# Substitutions in a 94-residue minibinder against Replication factor A protein 3 from Serendipita

The target is Replication factor A protein 3 from Serendipita, possibly one domain of it: MDHKAPRVNAARMRSYLGETVRCPCKIKSINGNRAVVELADGGDIEVSISDDGNIRDKFVEIVGKVETPTTLKMFTALNLGDNIDMAAVNHTIELMHTAVMAEYWGTKP

The starting minibinder is: MKKLIELTKKLIDAFDERDFKAVADITDELKKEFGVKTSDLIFSLAFMLQPFSSFETKAKLVKDFIEEFKDDLGLSEEEAEEFKEELIEFLKNR

This is the structural model for those sequences.
Amino acid sequence: MDHKAPRVNAARMRSYLGETVRCPCKIKSINGNRAVVELADGGDIEVSISDDGNIRDKFVEIVGKVETPTTLKMFTALNLGDNIDMAAVNHTIELMHTAVMAEYWGTKP
Amino acid sequence: MKKLIELTKKLIDAFDERDFKAVADITDELKKEFGVKTSDLIFSLAFMLQPFSSFETKAKLVKDFIEEFKDDLGLSEEEAEEFKEELIEFLKNR
């Protein structure tokens, strides 16, 4: 059985308080164990980096726990290159939250 | 139709190989050949498939996605069935 956390943008963070999500994002800054990132819909969040800063690319998908509507505790990051189309990523996130597609990832329409 | 299927297969592979330069290049080609609407849908399909490892789950997702969006993709009923069959066979042999 595939265990995949739902993908979210900034507007959807509050729906997943306390849950593990996947956040495709653009890295804006990293300072120590904190990062500011821009999610696919343009909203910024703060990410607490736990112990594995495997972040090398401009764009990453961060898997982590939603702690507040604007903060995420990182478990891991998957590099997405330096030039992914975030509008297309946001389109994907919104499709994942449609009634037709939500059951595949357990997203909250 | 043949070109759409070909680019979709390449995009799925590019995501699986984590070749994000190829992802960007294929996305640009989809936009040029078929427009932004189609490009966004194909990107979404390929990106949504990426987290799953199960062929059965991926095959079901492909069928459901293409059936839901066949009109938006400009596909006849026959073309939609061909697209499903080609992608399912492609996923099976990987």

The structures and all effects on binding described here were computed by a structure prediction model; none was measured in the laboratory.

## The middle of the third helix

The first mutant carried F to N at position 47 of the binder's third helix. F47 packed against R7, V89 and T92 of the target, and its backbone hydrogen-bonded to R7. By the model, the mutant was far less likely to bind than the starting design, which remained the best design so far. N47 kept a hydrogen bond to R7 and contact with T92 but lost V89. Binder residues R18, F43 and Q50 each lost a target contact too. The likely reason is that a small polar side chain cannot replace the nonpolar surface of phenylalanine.

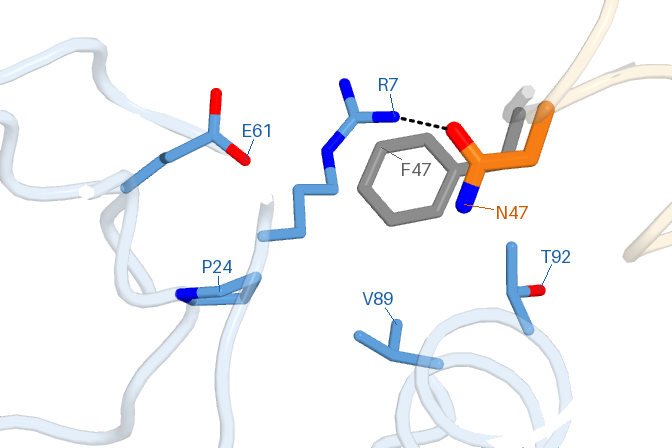
F to N at position 47, near target residues R7, V89 and T92, with the old side chain in gray, the new one in orange and the target's residues in blue. Each close-up shows one of several predicted models, with close polar atoms joined by dashes; a bond that most other predictions lack is treated as absent in the text.

The next mutant had D to N at position 40, also in the third helix. D40 packed on the target's H91 but lay close to D85, another negative charge. This mutant was superior by the score, and N40 was carried forward in the best design so far. N40 still packed on H91. Removing the like charge beside D85 probably helped, since asparagine is similar in size but neutral.

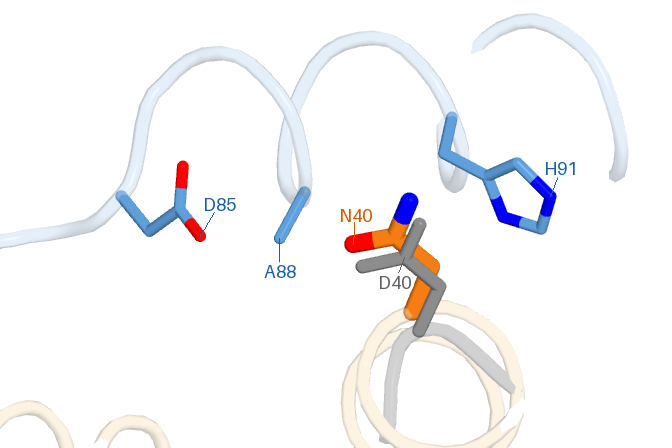
D to N at position 40, with target residues D85, A88 and H91.

L to I at position 49 came next. L49 sat in the third helix without any steady contact to the target. The score hardly separated this mutant from the best design so far, which was kept. I49 made no steady target contact either, and the few shifts elsewhere were scattered. Two nonpolar side chains of equal size, both away from the target, would be expected to behave alike.

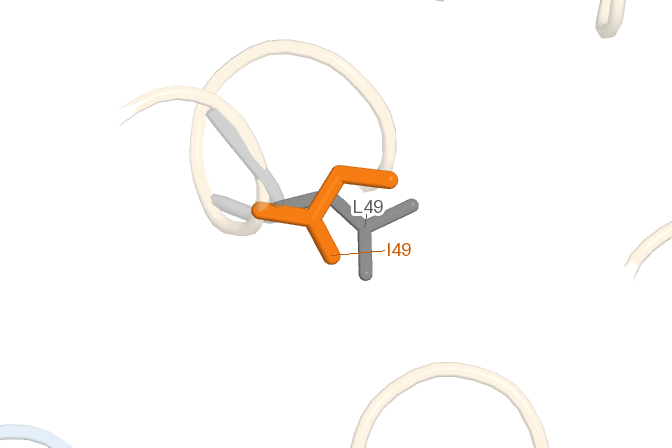
L to I at position 49, where no target residue is close enough to be drawn.

## Nonpolar contacts of the third and fourth helices

On the fourth helix, the substitution was F to Y at position 65. F65 packed on L95 and M101 of the target. By the model, this mutant was about as likely to bind as the best design so far, which stayed unchanged. Y65 packed on the same two residues, so the ring seems to matter here and the added hydroxyl appears to be tolerated.

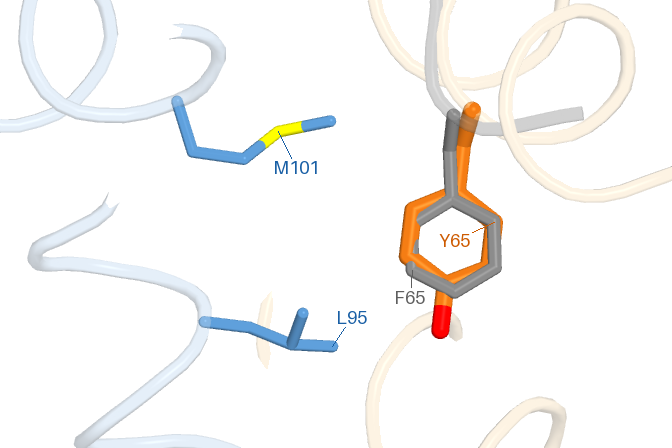
F to Y at position 65, with target residues L95 and M101.

The same exchange, F to Y, was then made at position 43 of the third helix. F43 packed on the target's I84, A88 and V89. This time the mutant was far inferior by the score, and F43 was retained. Y43 still met A88 and V89 but lost I84, while binder residues A24 and F65 lost contacts of their own. A plausible reason is that the polar hydroxyl fits poorly in such nonpolar surroundings.

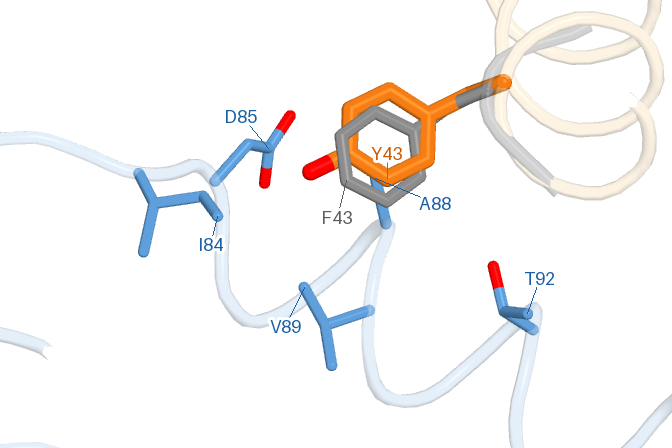
F to Y at position 43, with target residues I84, A88 and V89.

Position 40 was revisited with N to L. N40 packed on H91 of the target, near D85. The leucine mutant was less likely to bind, by the model, and N40 stayed. L40 actually gained a contact, touching A88 as well as H91, so contacts alone do not explain the result. Leucine's lack of polarity near a charged aspartate may be part of it.

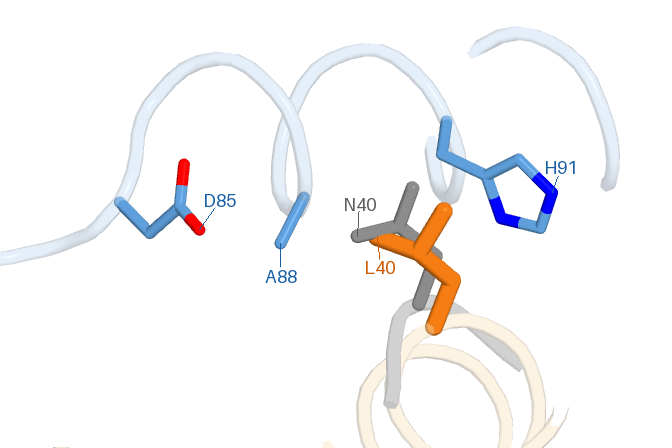
N to L at position 40, with target residues D85, A88 and H91.

## The second helix and the start of the fourth

F to S at position 20 altered the second helix. F20 packed on N79, L80 and I84 of the target. By the score this mutant was far inferior to the best design so far, and F20 was kept. S20 turned to N83 instead, with a hydrogen bond and some packing, but no longer reached L80 or I84. The new hydrogen bond probably did not make up for the lost nonpolar contact.

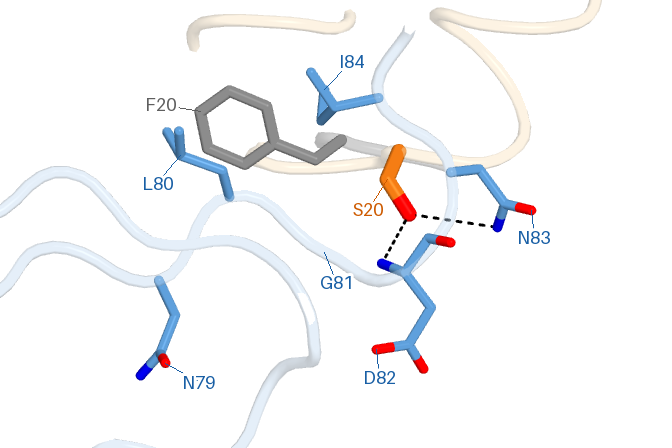
F to S at position 20, with target residues N79, L80, N83 and I84.

In the fourth helix, K to I was placed at position 60. K60 formed a salt bridge with the target's E103 and hydrogen-bonded to Y104 through both its side chain and its backbone. Even so, the model gave the mutant about the same likelihood of binding, and K60 stayed in the best design so far. I60 packed on Y104 but made none of the polar contacts. Its nonpolar contact may have offset their loss.

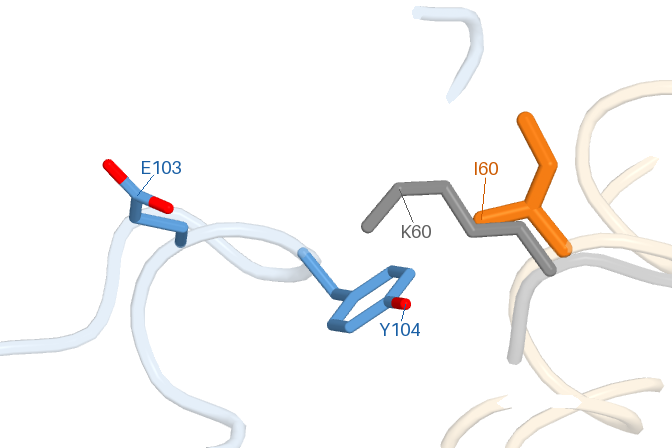
K to I at position 60, with target residues E103 and Y104.

## Around T92 and Y104 of the target

The substitution S to Y at position 44 put a large ring in the third helix. S44 hydrogen-bonded to H91 and T92 of the target, including the backbone of T92, and packed on T92. This mutant was far less likely to bind, by the model, and S44 remained. The model did not settle on a reliable placement for the mutant, so its new contacts cannot be read. Tyrosine's bulk, where serine had sat close to the target, is the probable cause.

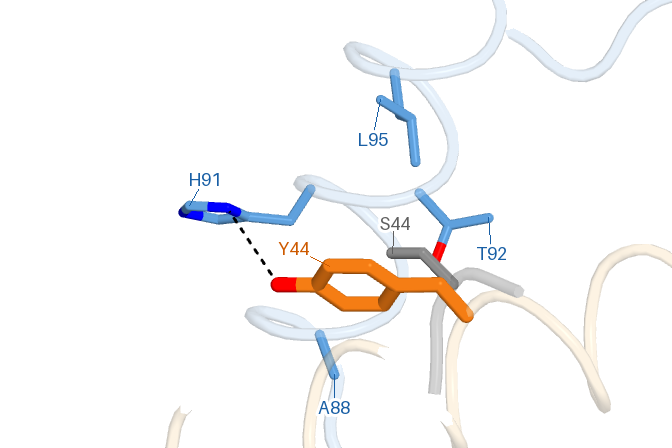
S to Y at position 44, with target residues A88, H91, T92 and L95.

L to F at position 61 followed, in the fourth helix. L61 packed on M101, Y104 and W105 of the target, with a backbone hydrogen bond to Y104. The mutant scored on a par with the best design so far, which was left as it was. F61 packed on the same three residues, although the backbone hydrogen bond was gone. Another large nonpolar side chain evidently suited this nonpolar, aromatic patch in the model.

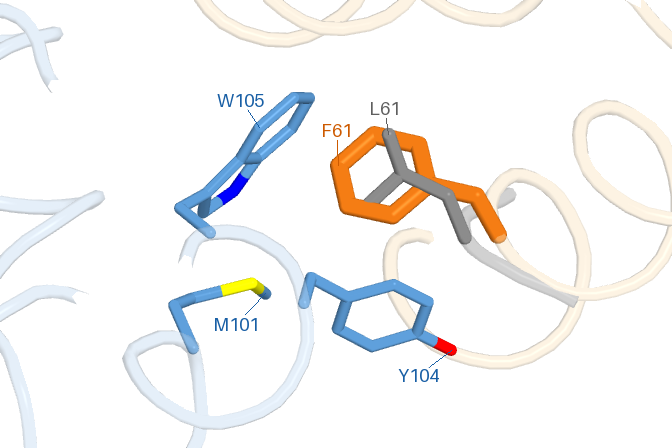
L to F at position 61, with target residues M101, Y104 and W105.

The same leucine was next exchanged by L to M at position 61, starting from the same contacts with M101, Y104 and W105. Again the model saw no real difference in the likelihood of binding, and L61 was kept. M61 held the backbone hydrogen bond and the packing on Y104 but lost M101 and W105. Methionine is also nonpolar and of similar size, which may be why the change cost so little.

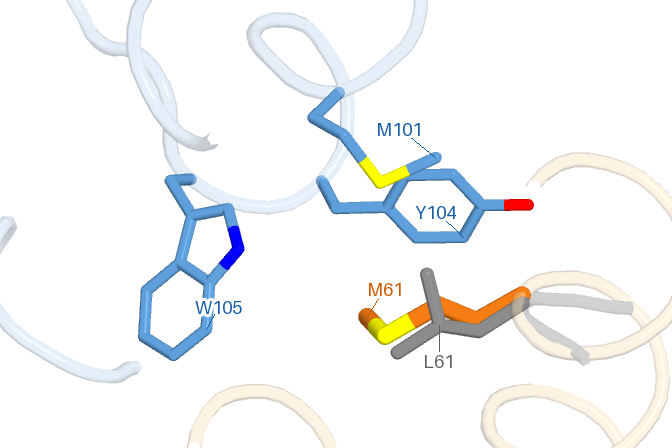
L to M at position 61, with target residues M101, Y104 and W105.

## The D85 and H91 corner

K to E at position 31 reversed a charge on the second helix. K31 formed a salt bridge with the target's D85. The mutant was inferior by the score, and K31 stayed in the best design so far. E31 had no steady contact with the target. A negative side chain cannot form that salt bridge and would be expected to repel D85.

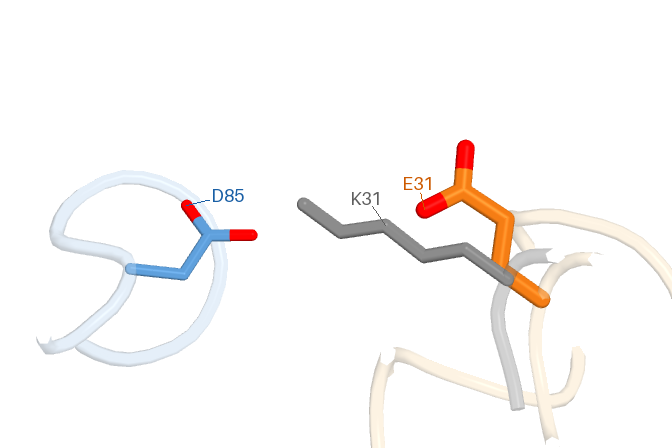
K to E at position 31, with target residue D85.

L to P at position 41 altered the third helix where L41 packed on H91 of the target. By the model, binding was about as likely as before, and L41 was retained. P41 still packed on H91, so the contact at this position survived. Proline often disturbs helices, but the prediction showed no penalty for it here.

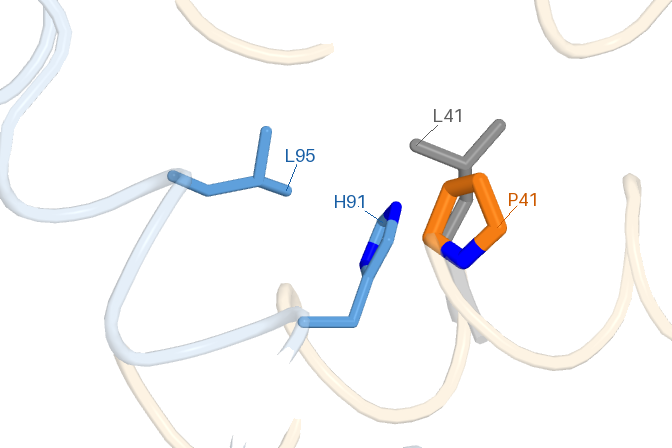
L to P at position 41, with target residues H91 and L95.

Position 31 was changed once more, now K to D, again replacing the lysine paired with the target's D85. This mutant too was less likely to bind, by the model, and K31 was kept. D31 made no steady contact with the target. As with glutamate, the likely reason is a lost salt bridge and a like charge facing D85.

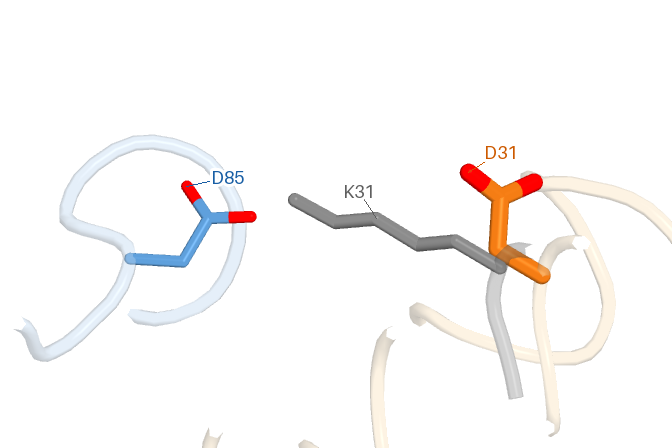
K to D at position 31, with target residue D85.

## From T92 to the R7 loop

S to T at position 44 was a smaller change than the earlier tyrosine. S44 hydrogen-bonded to H91, T92 and the backbone of T92. The threonine mutant was nonetheless inferior by the score, and serine remained. T44 kept hydrogen bonds to H91 and T92 and added packing on L95, but lost the bond to T92's backbone. Binder residues L61 and F65 also lost M101. The extra methyl group may crowd a tight spot.

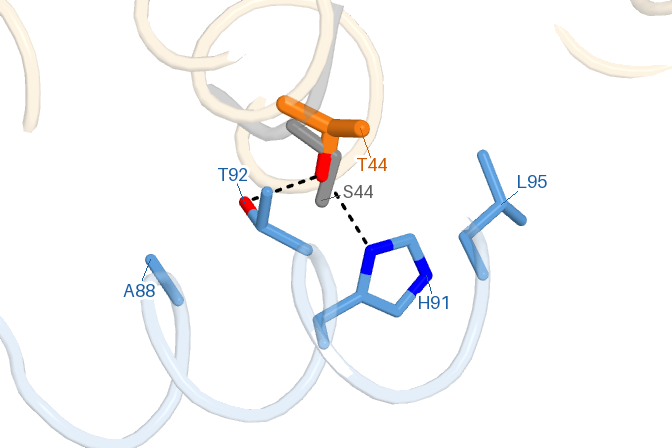
S to T at position 44, with target residues A88, H91, T92 and L95.

F to L at position 43 returned to the ring that packed on I84, A88 and V89 of the target. The mutant was far less likely to bind, by the model, leaving F43 in place. L43 made only a slight contact with A88, and binder residues R18, A24 and N40 lost theirs. Leucine is nonpolar but smaller, and probably could not fill the space of the ring.

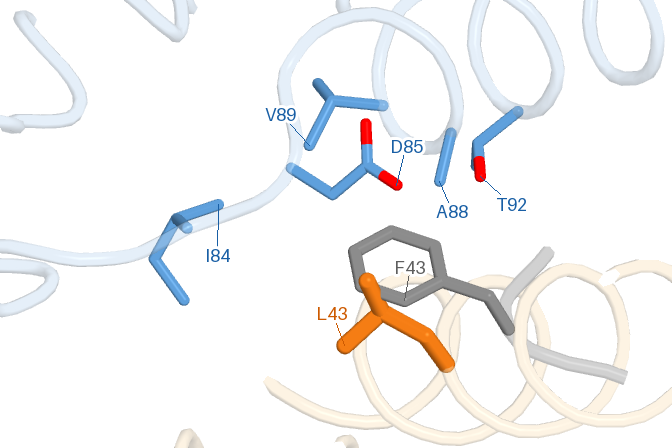
F to L at position 43, with target residues I84, A88 and V89.

P to D at position 51 changed the end of the third helix. P51 made only slight contacts with D2, H3, R7 and W105 of the target. The mutant was superior by the score, so D51 joined N40 in the best design so far. D51 formed salt bridges with R7 and R22, hydrogen-bonded to W105 and packed on K4. A negative charge among these positive residues is the likely reason, although F47, M48 and F52 of the binder each gave up a contact.

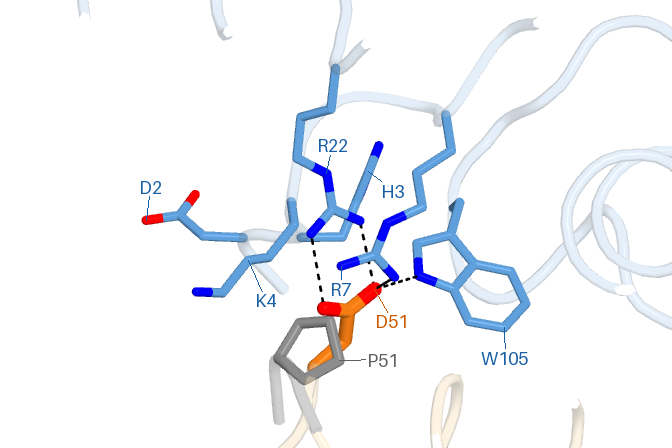
P to D at position 51, with target residues K4, R7, R22 and W105.

The next mutant, built on that design, had F to T at position 43, where F43 still packed on I84, A88 and V89. It was far inferior by the score, and F43 was kept. T43 touched only A88. Threonine is smaller and more polar than phenylalanine, so much of the nonpolar contact was probably lost.

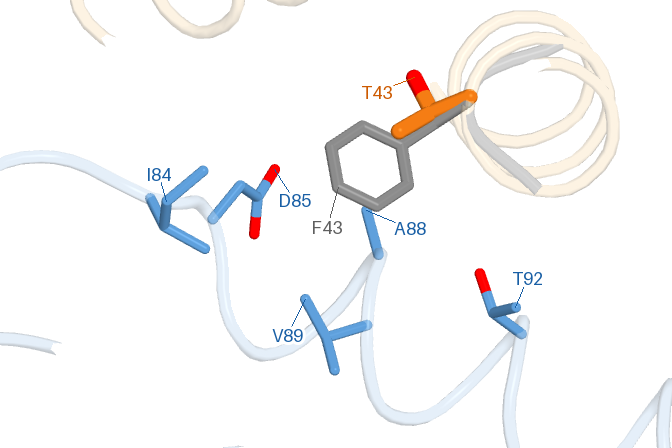
F to T at position 43, with target residues I84, A88 and V89.

F to Y at position 47 kept a ring where F47 packed on R7, V89 and T92 of the target. The model rated this mutant no differently from the best design so far, which was left unchanged. Y47 packed on the same three residues and added hydrogen bonds to R7 and E61. The retained ring contacts probably account for the tolerance, while the new hydrogen bonds brought no clear predicted gain.

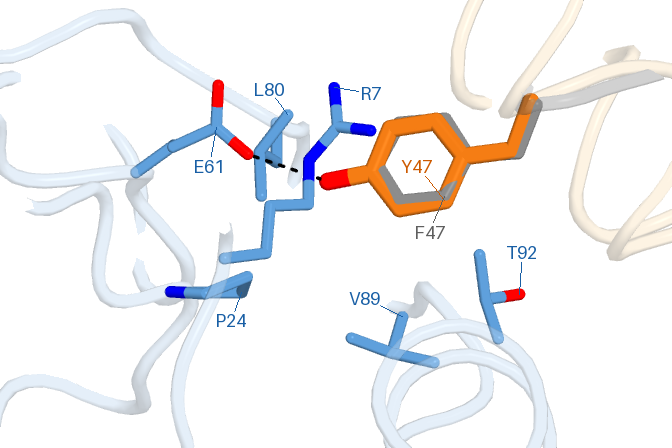
F to Y at position 47, with target residues R7, E61, V89 and T92.

## The final design and what the target wants

The best design overall carried D to N at position 40 and P to D at position 51, and was predicted to be far more likely to bind than the starting design: MKKLIELTKKLIDAFDERDFKAVADITDELKKEFGVKTSNLIFSLAFMLQDFSSFETKAKLVKDFIEEFKDDLGLSEEEAEEFKEELIEFLKNR

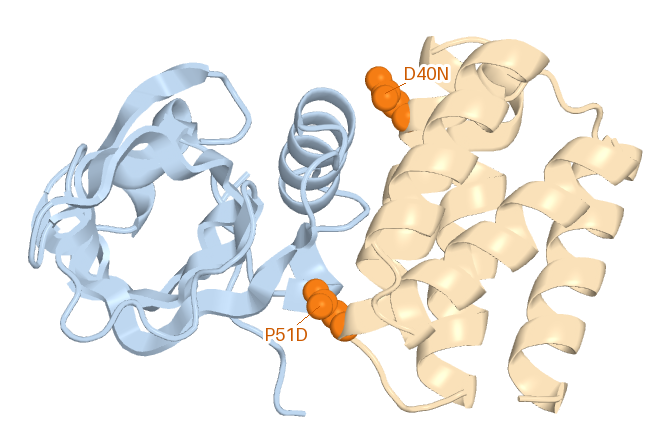
The whole final complex, with the target in pale blue, the binder in pale orange and the side chains that differ from the start as orange spheres.

The predictions favor a binder that fills the target's nonpolar surface with rings. Position 43 wanted phenylalanine itself against I84, A88 and V89, since tyrosine, leucine and threonine all fared much worse. Position 47 accepted either phenylalanine or tyrosine beside V89 and T92, but not asparagine. Position 20 favored phenylalanine over serine near L80 and I84.

Charge should answer charge. Near D85, the predictions favor lysine at position 31 and a neutral, polar asparagine at position 40, and disfavor acids at both. Near R7 and R22, they favor aspartate at position 51.

Position 44 called for a small side chain beside T92: serine was preferred to threonine, and strongly to tyrosine. Positions 41, 60, 61 and 65 were more forgiving of the changes tried, as was position 49, which does not steadily touch the target. What to avoid, then, is a polar or undersized replacement for F43, bulk at position 44, and negative charge facing D85.